The target is cytochrome b562 from Acinetobacter.

Target sequence: MMKKFVVAGVLAVSSMLASQWGMAATLEDDMRTLAIGYKTFAGSDNAQQATAALTKMRVAALDSKKQAPAKVQKDPQQLKAYYAGVDQLIGEIDKTNALVKTGKLAQAKQEGKKLLDIRDTNHKKFR

Starting minibinder: MSEEEKRLREIQTILFNGARTLAFMAAAGLVSEKTGRRLAKEFEKALQEVEEAMVEAMEAEEKQ

All structures and binding outcomes here are computed predictions, not measurements.

## Positions 12, 13 and 14

The starting binder is our first template. On its first helix, Gln12 rests against target Lys66, Thr13 grazes that lysine, and Ile14 meets target Leu11. Do methionine in place of Gln12, tyrosine in place of Thr13 and tryptophan in place of Ile14 strengthen its hold?

No, predicted binding weakens, and no reliable placement emerges. Three bulkier neighbours may crowd the interface.

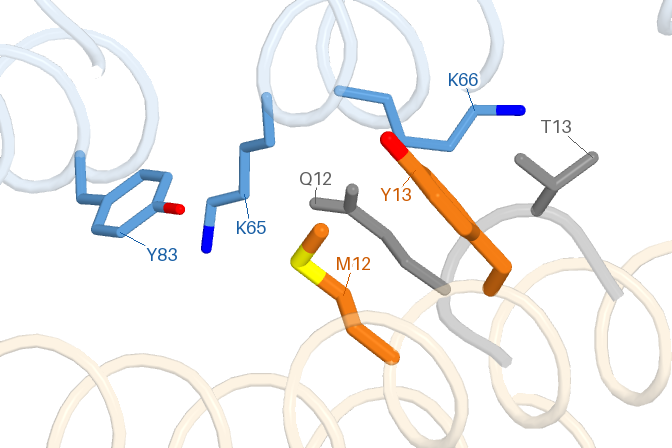
Methionine and tyrosine replace Gln12 and Thr13 near target Lys65, Lys66 and Tyr83, with old side chains gray, new ones orange and target residues blue. These views use one predicted model apiece and draw its polar contacts as dashes; the text counts only contacts that most of the models share.

## Position 51

On the binder's second helix, Glu51 lies against target Lys65 and Tyr83, forming a salt bridge with the lysine but sitting near the target's negative Asp87. Is there any benefit from lysine in place of Glu51?

None: it is a large predicted liability, leaving the complex uncertain. Reversing the charge probably turns attraction to Lys65 into repulsion.

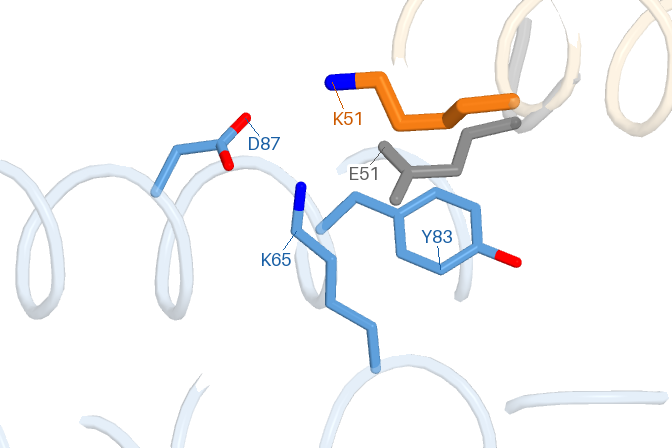
Lysine replaces Glu51, overlaid on the template's pose beside target Lys65, Tyr83 and Asp87.

## Positions 9, 12 and 21

Binder Arg9 hydrogen-bonds to target Gln73, Gln12 meets target Lys66, and Thr21 brushes target Leu17. Will a variant with serine in place of Arg9, tryptophan in place of Gln12 and arginine in place of Thr21 bind worse?

Yes, it is predicted to, with no dependable pose. Serine may be too short to reach Gln73, though any of the changes could be responsible.

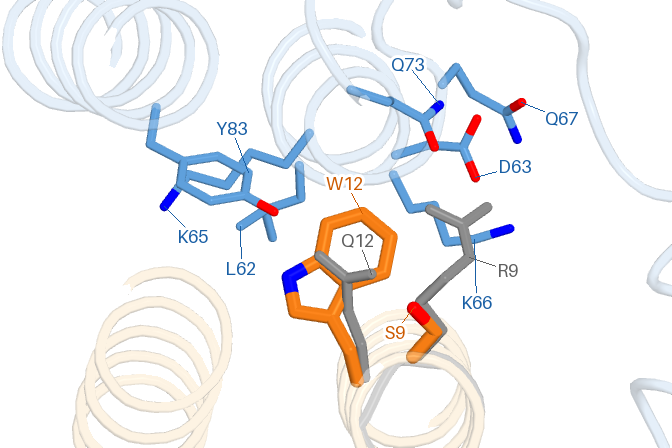
Serine and tryptophan replace Arg9 and Gln12, overlaid on the template's pose near target Lys66, Gln73 and Tyr83.

## Position 16

Consider alanine in place of Phe16, whose ring reaches from the first helix to target Val59, Leu62, Asp63 and Lys66. Does this raise, lower or preserve binding?

It roughly preserves predicted binding, and the template stays. Alanine keeps only Lys66, but new bonds may compensate: binder Arg9 to the backbone of target Gln73, Gln12 to target Tyr83, and a salt bridge from Arg20 to target Asp63.

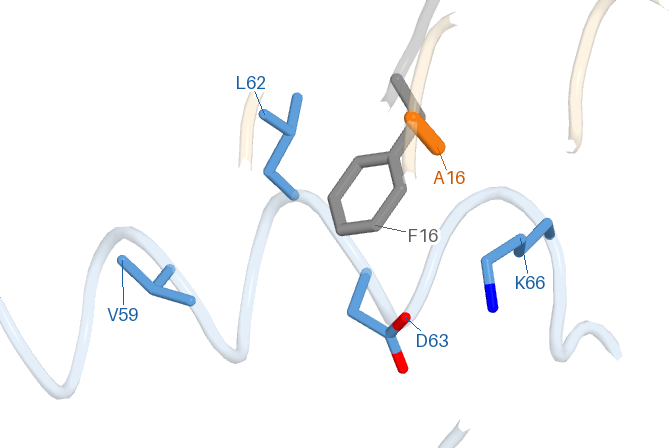
Alanine replaces Phe16 beside target Val59, Leu62, Asp63 and Lys66.

## Position 16 again

Can we order leucine in place of Phe16, removing the same ring from the same patch, without worrying about losing binding?

Yes, predicted binding improves greatly, and this variant becomes the template. Leu16 nestles against target Leu62 and Lys66, while binder Gln12 leaves Lys66. The bonds seen with alanine appear again, so they alone cannot explain the gain. Leucine plausibly leaves room for them while retaining hydrophobic contact that alanine lacks.

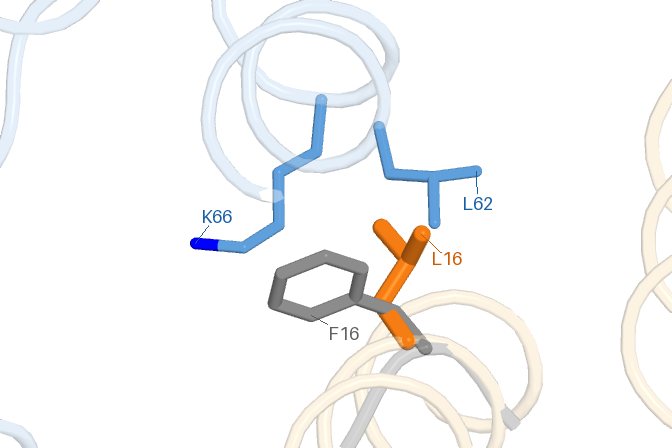
Leucine replaces Phe16 beside target Leu62 and Lys66, with the old binder overlaid on the new pose.

## Positions 9, 12 and 20

Binder Arg9, Gln12 and Arg20 now bond with target Gln73, Tyr83 and Asp63, respectively. Take histidine in place of Arg9, glutamate in place of Gln12 and tyrosine in place of Arg20: better, worse or a tie?

Far worse, by prediction, with no trustworthy complex. Disturbing these polar links together probably costs the first helix its footing.

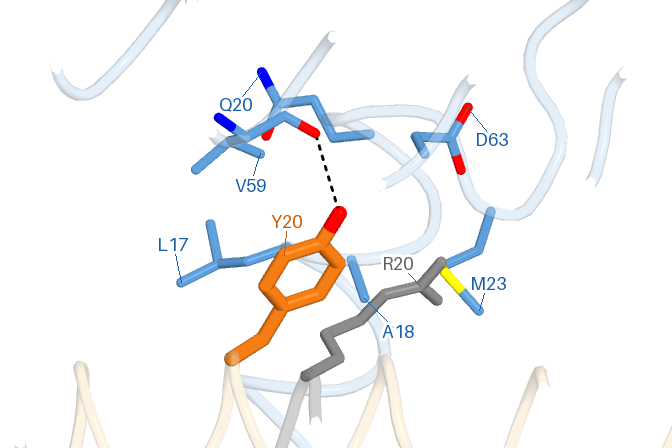
Tyrosine replaces Arg20 near target Met23, Val59 and Asp63.

## Positions 9, 28 and 58

Binder Arg9 holds target Gln73, Ala28 has no lasting partner, and Met58 lies against target Lys74, Pro76 and Leu79. Do lysine in place of Arg9, glycine in place of Ala28 and alanine in place of Met58 tighten the grip?

No, computed binding weakens. Lys9 bonds to the backbone of target Lys66 instead, Gly28 stays unengaged, and Ala58 keeps only Pro76. Contacts gained elsewhere apparently cannot offset these losses, and glycine may also loosen the helix.

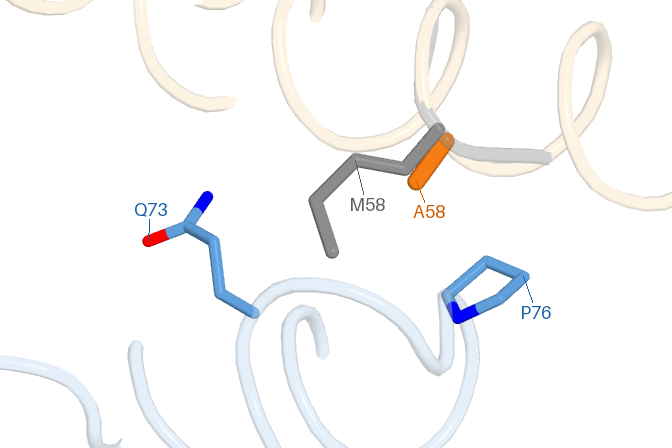
Alanine replaces Met58 near target Gln73 and Pro76, with the old binder overlaid on the new pose.

## Positions 9, 51 and 55

Binder Arg9 engages target Gln73, Glu51 meets target Lys65 and Tyr83, and Val55 touches target Lys80. Is anything gained from asparagine in place of Arg9, phenylalanine in place of Glu51 and glutamine in place of Val55?

No, predicted binding falls sharply, and the binder's placement is uncertain. Losing the salt bridge to Lys65 is a likely contributor.

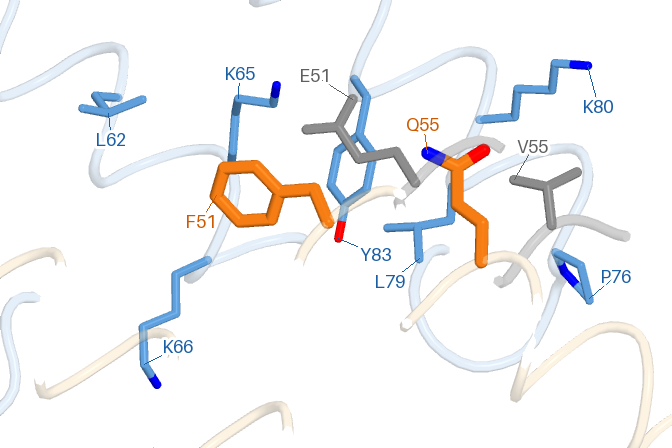
Phenylalanine and glutamine replace Glu51 and Val55 near target Lys65, Lys80 and Tyr83.

## Positions 23, 54 and 62

Binder Ala23 makes no consistent contact, Met54 skims target Tyr83, and Glu62 touches target Pro76 near the target's negative Asp75. Will methionine in place of Ala23, leucine in place of Met54 and lysine in place of Glu62 make binding worse?

No, predicted binding is better, and all three changes enter the template. Met23 reaches target Val59, Leu54 meets target Leu79, and Lys62 keeps Pro76 without the charge conflict. Added packing and relieved repulsion could both help.

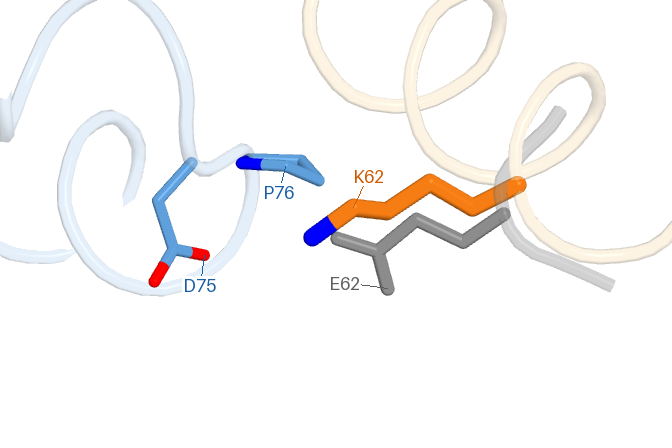
Lysine replaces Glu62 beside target Asp75 and Pro76.

## Positions 18, 20 and 43

Binder Arg20 now rests on target Val59, while Gly18 and Phe43 just brush target Ser14 and Val10. Consider methionine in place of Gly18, lysine in place of Arg20 and isoleucine in place of Phe43. Does binding rise, fall or hold?

It is predicted to hold, so the template stays. Lys20 keeps Val59 and bridges to target Asp63, but approaches the target's positive Lys66. Met18 and Ile43 find no stable partners, and binder Leu54 loses target Leu79. Gains and losses may cancel.

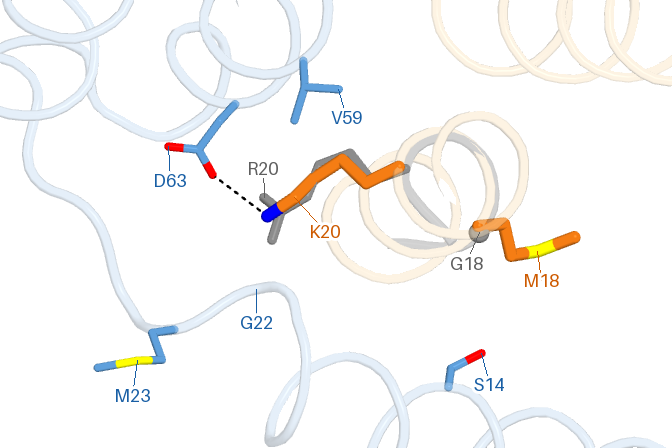
Methionine and lysine replace Gly18 and Arg20 near target Ser14, Val59 and Asp63.

## Positions 12, 16 and 44

Binder Gln12 bonds to target Tyr83, Leu16 contacts target Leu62 and Lys66, and Glu44 pairs with target Arg58 while touching Leu62. Can we safely order arginine in place of Gln12, lysine in place of Leu16 and glutamine in place of Glu44?

No, expected binding drops steeply, with no convincing pose. The changes make the binder more positive opposite target Arg58, Lys65 and Lys66, which probably repel it.

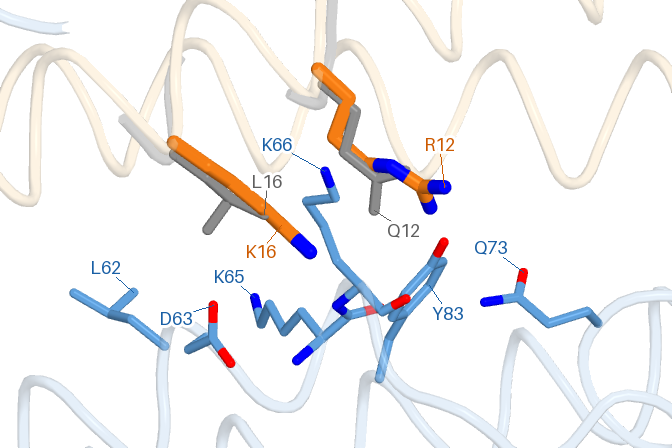
Arginine and lysine replace Gln12 and Leu16, overlaid on the template's pose near target Leu62, Lys66 and Tyr83.

## Position 34

Binder Lys34, on the second helix, has no regular target contact. How would you tag glutamate in place of Lys34: better, worse or tie?

A predicted tie, leaving the template unchanged. Glu34 only grazes target Lys101, probably too peripheral a contact to matter, and other contacts shift without net benefit.

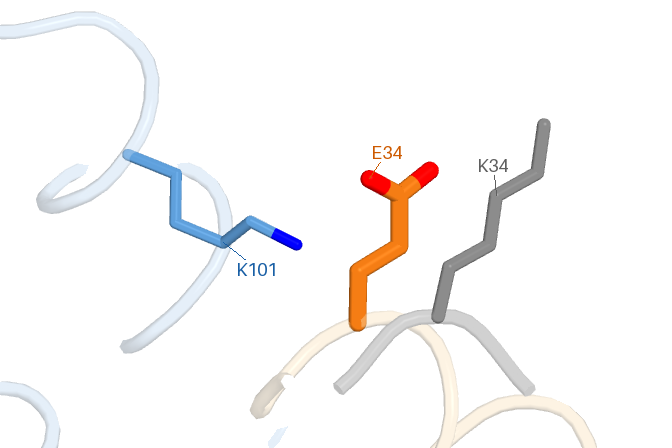
Glutamate replaces Lys34 near target Lys101.

## Positions 16, 20 and 47

Binder Leu16 sits against target Leu62 and Lys66, Arg20 meets target Val59, and Leu47 skims target Lys65. Do proline in place of Leu16, glutamate in place of Arg20 and isoleucine in place of Leu47 strengthen binding?

No, modelled binding is far weaker. Pro16 and Ile47 touch Leu62 and Glu20 keeps Val59, but position 16 loses Lys66 and binder Met23 loses Val59. Proline may distort the helix, and glutamate seems ill suited near target Asp63.

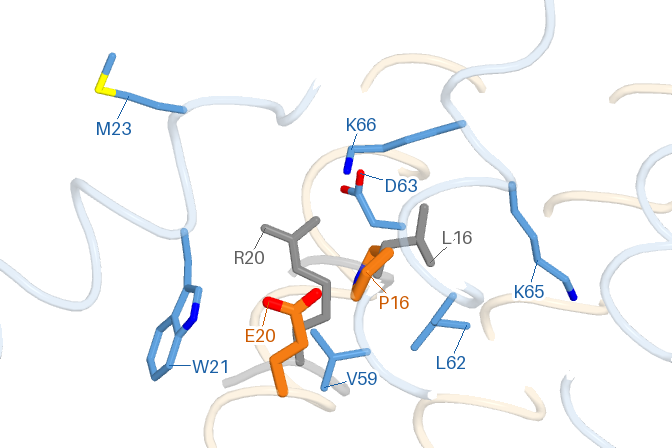
Proline and glutamate replace Leu16 and Arg20 near target Val59, Leu62, Asp63 and Lys66.

## Positions 14, 20 and 54

Binder Ile14 brushes target Leu11, while Arg20 and Leu54 rest on target Val59 and Leu79. Any benefit from phenylalanine in place of Ile14, asparagine in place of Arg20 and methionine in place of Leu54?

Neither benefit nor harm is predicted, and the template stands. Asn20 touches target Val59 and Leu62 and hydrogen-bonds to the valine's backbone. Phe14 is unengaged, and lost packing at binder positions 23 and 54 may cancel the gain.

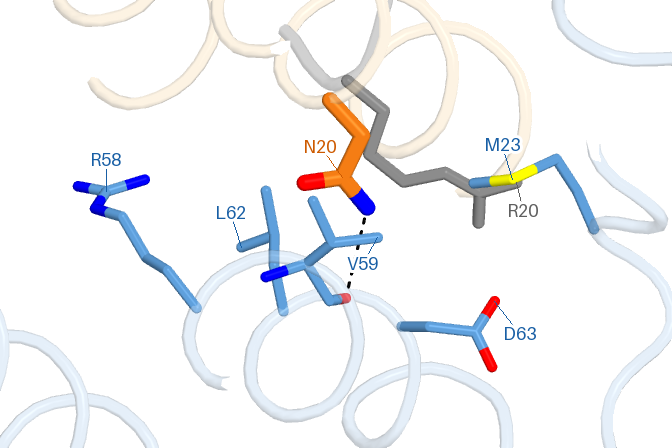
Asparagine replaces Arg20 beside target Val59, Leu62 and Asp63.

## Position 51 again

Binder Glu51 still pairs with target Lys65 and touches target Tyr83, near the target's Asp87. Is the variant with tyrosine in place of Glu51 going to bind worse?

Yes, far worse in the prediction. Tyr51 touches both Lys65 and Tyr83 and removes the conflict with Asp87, yet forms no salt bridge. Together with the lysine variant, this suggests that the negative charge is what matters here.

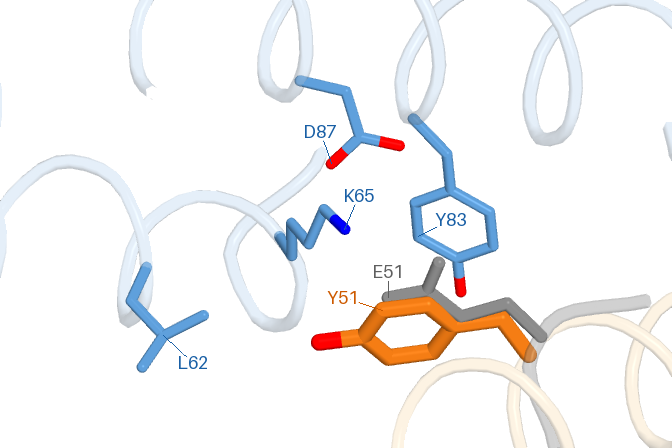
Tyrosine replaces Glu51 beside target Lys65, Tyr83 and Asp87.

## Position 20

Binder Arg20 leans on target Val59. Consider lysine in place of Arg20, on its own. Does it raise, lower or preserve binding?

It raises predicted binding, and the change is kept. Lys20 lies along target Val59, Leu62 and Asp63, forming a salt bridge with the aspartate. Binder Leu16 gains target Lys65, although binder Met23 leaves Val59. Lysine seems to combine packing and charge pairing better than arginine here, a benefit its earlier companions at 18 and 43 may have masked.

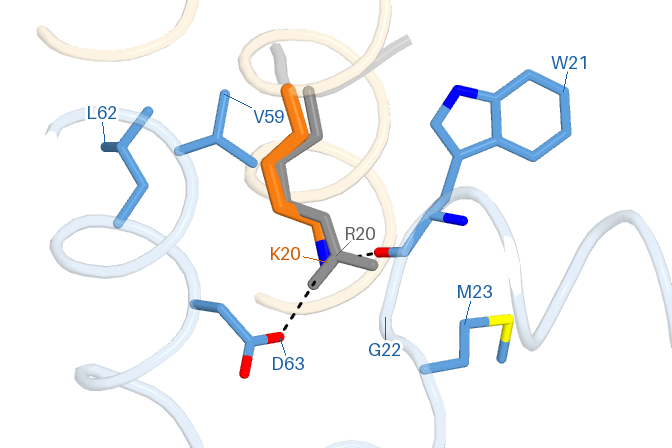
Lysine replaces Arg20 beside target Val59, Leu62 and Asp63.

## What does this target want?

That last variant is the best overall, with a confidently modelled interface and far better predicted binding than the start. It carries Leu16, Lys20, Met23, Leu54 and Lys62.

Final sequence: MSEEEKRLREIQTILLNGAKTLMFMAAAGLVSEKTGRRLAKEFEKALQEVEEALVEAMEAEKKQ

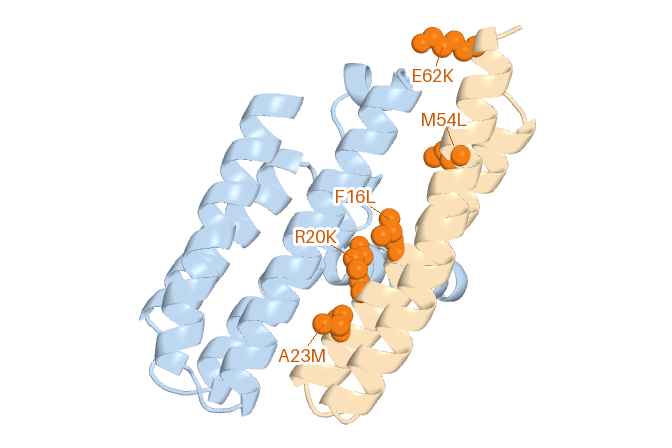
The whole final complex shows the target in pale blue, the binder in pale orange and side chains changed from the start as orange spheres.

On the binder's first helix, the predictions favor a medium-sized hydrophobic side chain at 16, against target Leu62, Lys65 and Lys66, and lysine at 20, paired with target Asp63. On the second, they favor glutamate at 51, facing target Lys65. Single changes support all three.

Grouped changes suggest, less firmly, keeping binder Arg9 and Gln12 for hydrogen bonds to target Gln73 and Tyr83, Glu44 for target Arg58, and the long, nonpolar Met58 for target Lys74, Pro76 and Leu79. Binder Met23, Leu54 and Lys62 are supported only as a set.

The predictions argue against removing or reversing the charge at binder position 51 and, more tentatively, against proline or lysine at 16, glutamate at 20, and added bulk across 12 to 14.